# Reading the interface of a minibinder for adenylate kinase

The target is adenylate kinase from Planctomycetota: MPGVKMRINLLGASGAGVSTLGRALAARLSVPHWDSDDFYHAPSDPPFQVQRTPHERCELLTQACPANGAWVLSGGVVGWEPVPRLGVTHLVFVLTPTTIRLERLRQRERERFGERVLAGGDMFEIHQDFIAWAARYDAGDVDGKTRARHEEYLRTQRMPVIRCNGDLPIADNVAALLTWLGMASGVSSEGEV

The starting design is an 81-residue minibinder: SSEAMRQLMQQFMRAFRAARDSDDDDDDFSSDSFESFAYNFIAQYKRQQDNDDDDDADLARLSDEQLQAVYQYMMRMFADQ

The predicted pose of the binder on its target:
Amino acid sequence: MPGVKMRINLLGASGAGVSTLGRALAARLSVPHWDSDDFYHAPSDPPFQVQRTPHERCELLTQACPANGAWVLSGGVVGWEPVPRLGVTHLVFVLTPTTIRLERLRQRERERFGERVLAGGDMFEIHQDFIAWAARYDAGDVDGKTRARHEEYLRTQRMPVIRCNGDLPIADNVAALLTWLGMASGVSSEGEV
Amino acid sequence: SSEAMRQLMQQFMRAFRAARDSDDDDDDFSSDSFESFAYNFIAQYKRQQDNDDDDDADLARLSDEQLQAVYQYMMRMFADQ
Repeated sequence: MPGVKMRINLLGASGAGVSTLGRALAARLSVPHWDSDDFYHAPSDPPFQVQRTPHERCELLTQACPANGAWVLSGGVVGWEPVPRLGVTHLVFVLTPTTIRLERLRQRERERFGERVLAGGDMFEIHQDFIAWAARYDAGDVDGKTRARHEEYLRTQRMPVIRCNGDLPIADNVAALLTWLGMASGVSSEGEV
Repeated sequence: SSEAMRQLMQQFMRAFRAARDSDDDDDDFSSDSFESFAYNFIAQYKRQQDNDDDDDADLARLSDEQLQAVYQYMMRMFADQ
């Protein structure tokens, strides 16, 4: 392995497949994988009793993803205060067609919550609202994660950025990422499109 | 109960937008993140729900699991990431 340590951050809309791709990439690189969402709160019983402060979550993330290390981080830190100084070397922007993202979200919500998100369940209406919100990522007429906010963030970054089609098979996207990182010797041609 | 969870989400969004609009002139909150606002809103709702003598006049009582589900969707939809 070269002495160059890669610190890779992946961004994308809800349902884009960012964490799945990030885990697969980290496995191929033999580096740790982290998800930024895991840093907001400590588990608690009852819930809502242990919220990490912005300073605490930034410190924990920086310890997990040190600027002198190699790692893959799924999920953005856009808008975090204080700003984590992670030394990201490469950014991956995962773009997935809306119909695909919504189907993935529905499936994952069904797997997580079961009948609660179906008609007659106690989460049915908030689930429907969540899907409707996710459908507006490209239009951007909603609060929260939008294409425009992600594109603006990327515009301010100076490290290399690659855009991936999140509808492609994970293996194809990983192969394309490895080629982009300069590590693609012997990789299958399936990911070159 | 599904309607009650949705109404809590809508009540939060109204409160958040009102607070955001009125605080544009004062930015001294270092952690004005959506996360802190959402957490405190749900925690206060739970405290009021647990201690309110007139709970038959308000939203249906929500379990801790239901409050957590609303909070998790709020974070997934509206937290900066």

The site combines aromatic and aliphatic target residues (Y40, F48, M123, I126, F130, W133) with charged ones (R57, E109, R116, D122, E125, D129, D143). The binder meets it with three helices and a short C-terminal tail.

Every structure and every conclusion about binding here comes from computational prediction, not measurement. Each variant is built from the incumbent, the best design so far, and compared with it. All mutations are in the binder.

## Helices 2 and 3 and the target's aromatic residues

How does Y39R/Y71Q/Q81N compare with the starting design?

Result: It scores about level, and the start remains the incumbent. Both binder tyrosines had packed against target H41 and F48. Now R39 hydrogen-bonds to the backbone of target R52, and Q71 to target Q51. In the tail, position 81 exchanges hydrogen bonds with target D37 and H150 for one with D35. New contacts, including binder M9 on target I126, may offset the lost aromatic packing.

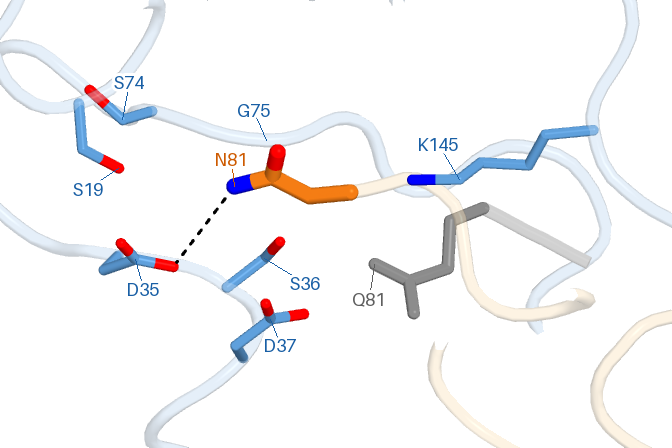
Q81N near target D35, D37 and S74, with the old side chain gray, the new one orange and target residues blue. The close-ups each come from a single predicted structure, whose polar contacts are dashed; the text counts only contacts that most of the models share.

What happens with S31R/L67E/M75S?

Result: The variant scores far below the incumbent. No reliable pose emerges, so any explanation must draw on the old contacts. Serine 75 has little of the surface methionine laid against target Y40, and L67E puts a charge where leucine grazed target F48. Binder S31 had no consistent partner, leaving the arginine's part unclear.

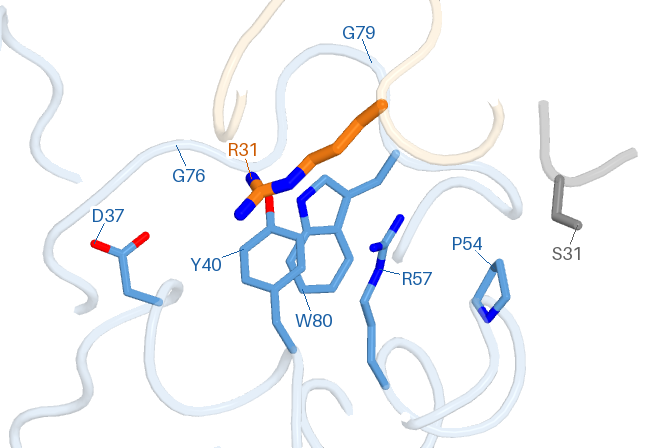
S31R with target P54, R57, G79 and W80.

How does M5F/E35V/D64N fare?

Result: It underperforms badly in silico, without a dependable pose. In helix 2, valine cannot keep binder E35's salt bridge to target R57. In helix 1, a rigid ring may fit poorly where flexible M5 lay across target D122, M123 and I126. D64N, beside target P47, keeps a similar shape but loses a charge.

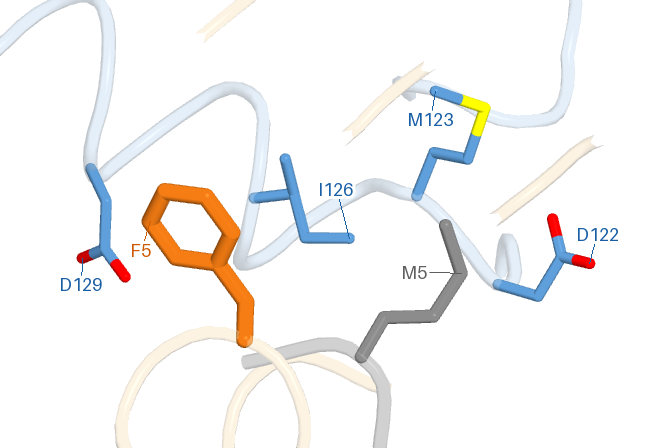
M5F beside target D122, M123 and I126.

What is the effect of E35Y/Y73R/D80S?

Result: These mutations are predicted to impair binding severely, and the placement becomes uncertain. Binder Y73 had packed against target M123, I126 and F130 while hydrogen-bonding to E109 and H127. Arginine might pair with that glutamate, but probably suits the nonpolar neighbours poorly. The bridge to target R57 is also forfeited, whereas binder D80 had only brushed target Y40.

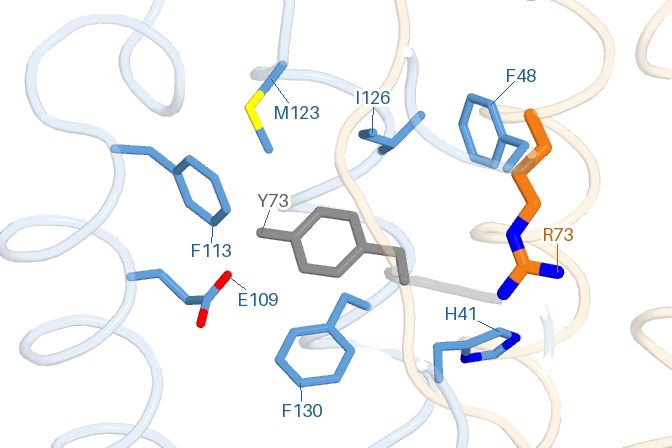
Y73R with target E109, M123, I126 and F130.

Where does E3K/Y73R/M75E land?

Result: Far below the incumbent, with no trustworthy pose. E3K should relieve repulsion from target E125, but the other mutations put charges at two packing positions in helix 3, facing target F130 and Y40. Both variants containing Y73R fall sharply, which suggests the ring matters, although neither isolates it.

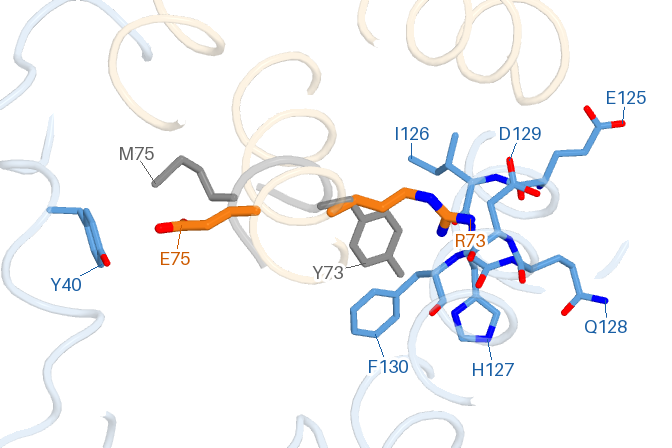
Y73R and M75E with target Y40, I126 and F130.

## The charged rim

What does R6E/Y39K/V70A do?

Result: It heavily underperforms the incumbent in silico and yields no convincing complex. Binder R6 had formed salt bridges with target E125 and D129, so glutamate there would be expected to turn attraction into repulsion. Y39K also removes a ring from target F48, and V70A trims a marginal contact with target I126.

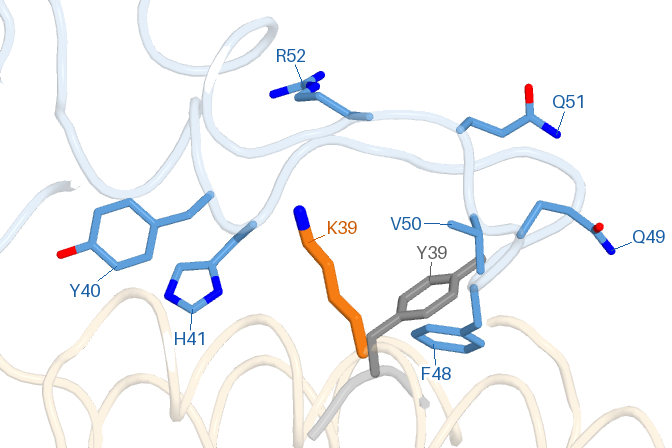
Y39K near target H41, F48 and Q51.

How does M5K/R20N/Q81H compare?

Result: The variant scores much lower, and its pose is unresolved. Lysine 5 could pair with target D122 but brings charge to the nonpolar M123 and I126. R20N removes a salt bridge from helix 1 to target D143, and Q81H replaces the amide that hydrogen-bonded to target D37. Any of these could contribute.

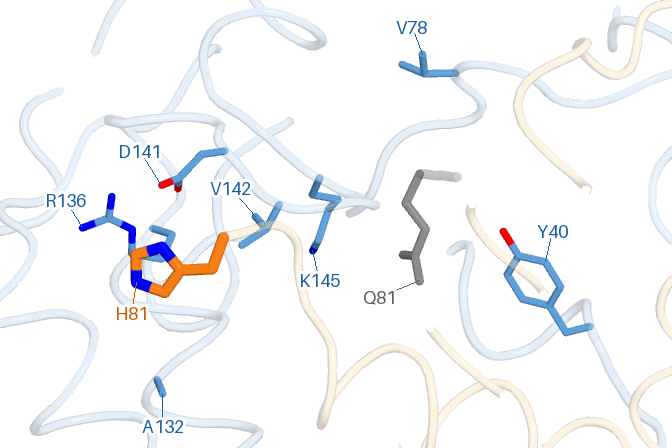
Q81H with target Y40, V142 and K145.

What follows from E35D/E65F/F78Y?

Result: Binding is predicted to be greatly impaired, with no settled pose. Phenylalanine cannot replace binder E65's salt bridge to target R116. Aspartate 35 keeps its charge but may fall short of target R57, while F78Y adds a hydroxyl to a ring that packed on target D143. Lost charge pairing is a plausible cause.

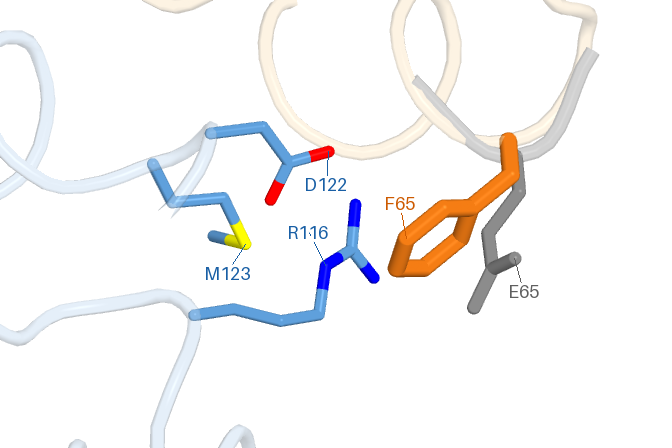
E65F near target R116, D122 and M123.

How does Y39R/D64E/Q66M perform?

Result: It scores far below the incumbent. Binder R39 finds no lasting partner, E64 leaves target P47 and only grazes F48, and M66 packs on target D122 where glutamine had hydrogen-bonded. Binder M5 also loses packing on target D122 and I126. Y39R appeared earlier in a level variant, so the drop probably depends on its companions.

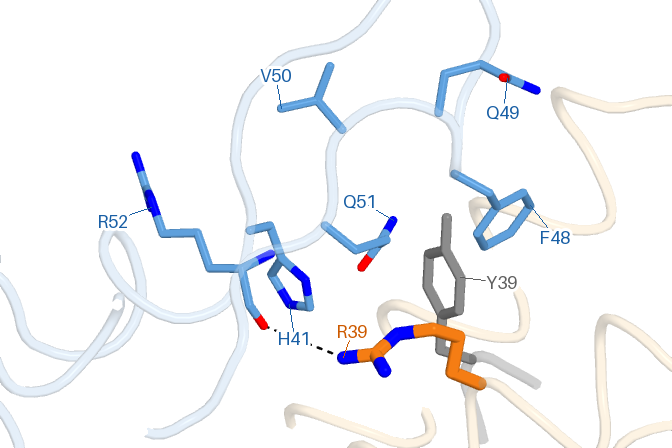
Y39R beside target F48, Q49 and R52.

## The tail and the packing positions around it

What is the outcome of F16Y/D80G/Q81N?

Result: This variant outperforms the start in silico and becomes the incumbent. Binder N81 hydrogen-bonds to target D35 and the backbone of G75, replacing the glutamine's bonds to D37 and H150. Binder G80 lies lightly against target G12, D37, G75 and K145. Removing a carboxylate and adding flexibility may help the tail settle beside the target's aspartates.

Position 16 has no consistent contact before or after, though binder M13 and F29 gain packing. Q81N was also in a level variant, so it cannot take sole credit.

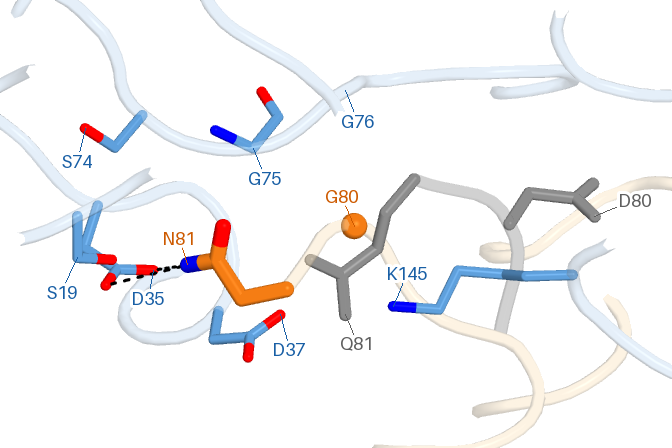
Q81N and D80G near target D35, D37, G75 and K145.

With F16Y/D80G/Q81N in place, what does M5E/R6W/E35A do?

Result: It underperforms by a wide margin in silico, and no pose is reliable. Glutamate 5 would face the like charge of target D122. Tryptophan 6 gives up the salt bridges to target E125 and D129, and alanine 35 the one to target R57. All three plausibly erode the charge match.

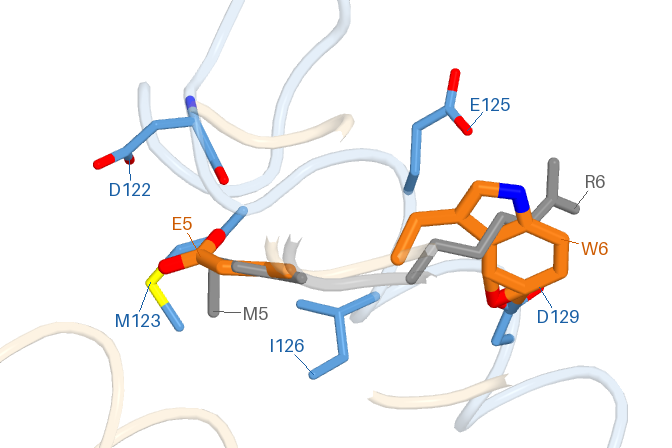
R6W and M5E beside target D122, E125 and D129.

How does D64I/M75L/F78L fare?

Result: It scores far below the incumbent and cannot be placed with confidence. The original helix 3 residues packed on target P47, Y40 and D143/G144, respectively. All three replacements are hydrophobic, so that property alone is insufficient. Branched side chains may fit these surfaces poorly, but the contacts do not identify the cause.

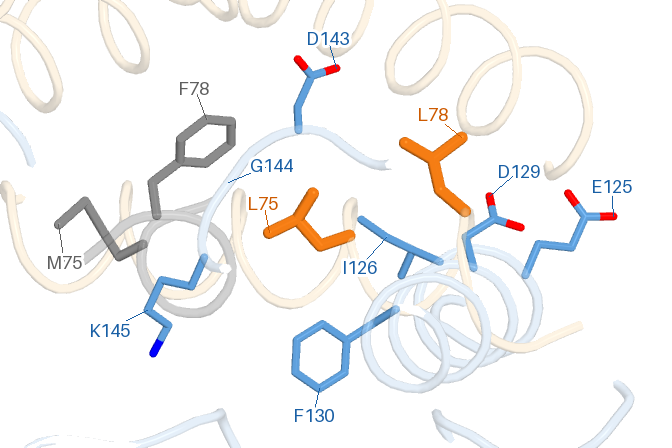
F78L and M75L with target F130, D143 and G144.

What happens with A69I/M77V/A79F?

Result: The set is predicted to improve binding and is carried into a new incumbent. Binder I69 keeps alanine's contact with target M123, and F79 its packing on target Y40, each offering more nonpolar surface. The backbone hydrogen bond at 79 shifts from target K145 to Y40. Binder V77 loses target F130 but retains W133 and a backbone bond to K145. Fuller packing is a reasonable explanation, though no mutation is tested alone.

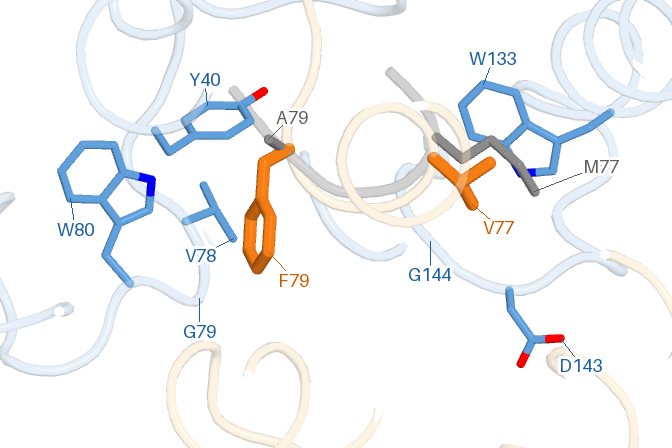
M77V and A79F near target Y40, W133 and D143.

## Along helix 3

How does Q68S/Y71K/Q72Y compare with this incumbent?

Result: It scores about the same and is not kept. Glutamine 72 had only skimmed target H41, whereas tyrosine packs on target F48 and F113 and hydrogen-bonds to E109 and R112. Binder S68 packs on target Q49, and K71 grazes target Q51. Meanwhile binder S30 and S31 lose contacts with target E81 and G79, which may cancel the gains.

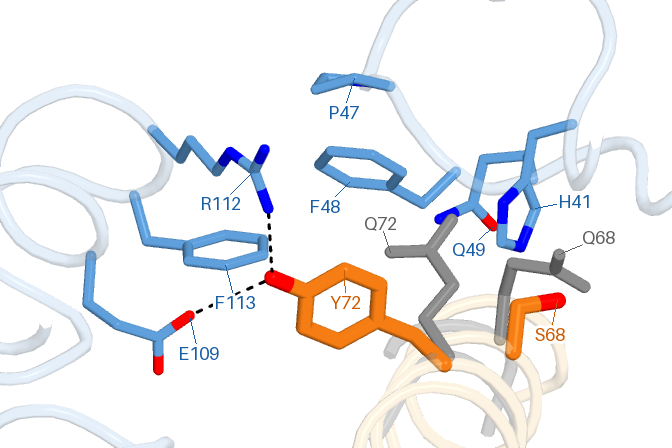
Q72Y and Q68S among target F48, Q49, E109, R112 and F113.

What is the effect of E35S/Q66R/F78L?

Result: It underperforms in silico, so the incumbent stands. At binder position 35, the salt bridge to target R57 becomes a hydrogen bond. R66 gains a salt bridge to target D122 but approaches the positive R116. Leucine 78 only skims target G144, on which phenylalanine had packed. Looser packing and a poorer charge match probably outweigh the new bridge.

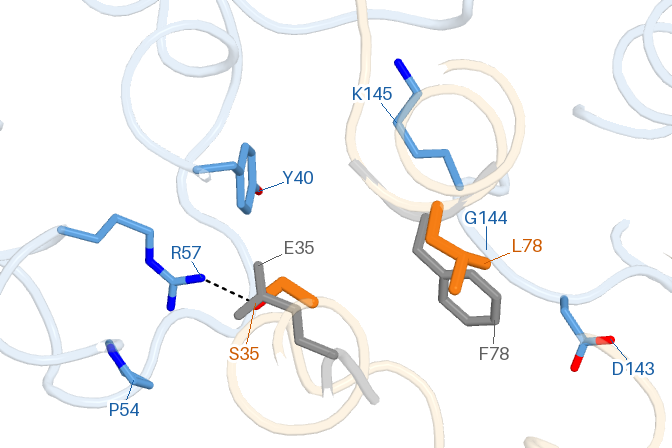
E35S and F78L with target R57, D143 and G144.

Where does E65D/Q68S/Q72Y land?

Result: Predicted binding is essentially unchanged, and the incumbent stays. Binder D65 keeps the salt bridge to target R116 and adds a hydrogen bond to Q49. S68, replacing a glutamine with only faint contacts, bonds to the backbone of target F48. Y72 again reaches target F48, F113, E109 and R112, and again binder contacts with target G79 and E81 are lost. The repetition suggests a trade between two parts of the site.

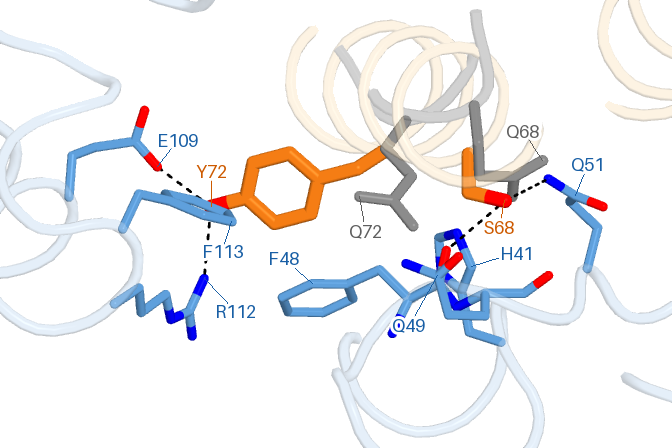
Q72Y and Q68S near target F48, Q49, R112 and F113.

What does V70E/V77Q/N81R do?

Result: It scores far below the incumbent, with no credible pose. V70E brings charge near target I126, and V77Q puts a polar group against target W133. Binder N81 had nestled against target V18 and D37, hydrogen-bonding to D35 and the backbones of G15 and S74. Arginine may be too long for that space despite its complementary charge.

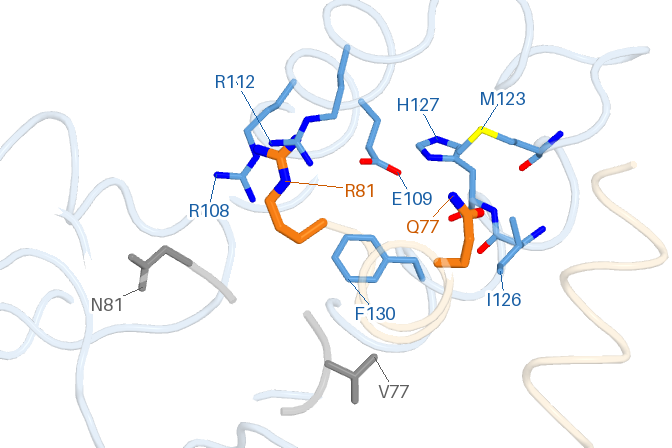
N81R and V77Q with target R108, E109, R112 and F130.

## What this target wants from a binder

The best design carries F16Y/A69I/M77V/A79F/D80G/Q81N and scores far above the start, with a confidently predicted interface: SSEAMRQLMQQFMRAYRAARDSDDDDDDFSSDSFESFAYNFIAQYKRQQDNDDDDDADLARLSDEQLQIVYQYMMRVFFGN

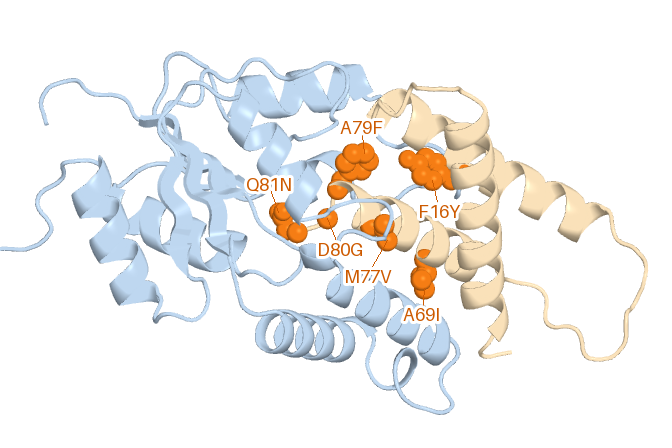
The final complex, with the target pale blue, the binder pale orange and side chains that differ from the start as orange spheres.

Because mutations came in groups, preferences at single positions remain inferences. The predictions favor nonpolar and aromatic packing led by helix 3: binder I69 on target M123, Y73 on M123, I126 and F130, M75 and F79 on Y40, V77 on W133, and F78 on G144. Binder M5 extends the packing over target M123 and I126.

Around this core, they favor matched charges: binder R6 against target D129, R17 and R20 against D143, E35 against R57, and an acidic residue at 65 against R116. In the tail, they favor glycine at 80 followed by a compact, hydrogen-bonding asparagine near target D35.

The changes to avoid are those recurring in low-scoring variants: charge at binder positions 5 or 73, loss of R6 or E35, and replacement of M75 or F78. Positions 68, 71 and 72 appear more tolerant, although extra contacts there bring no predicted gain.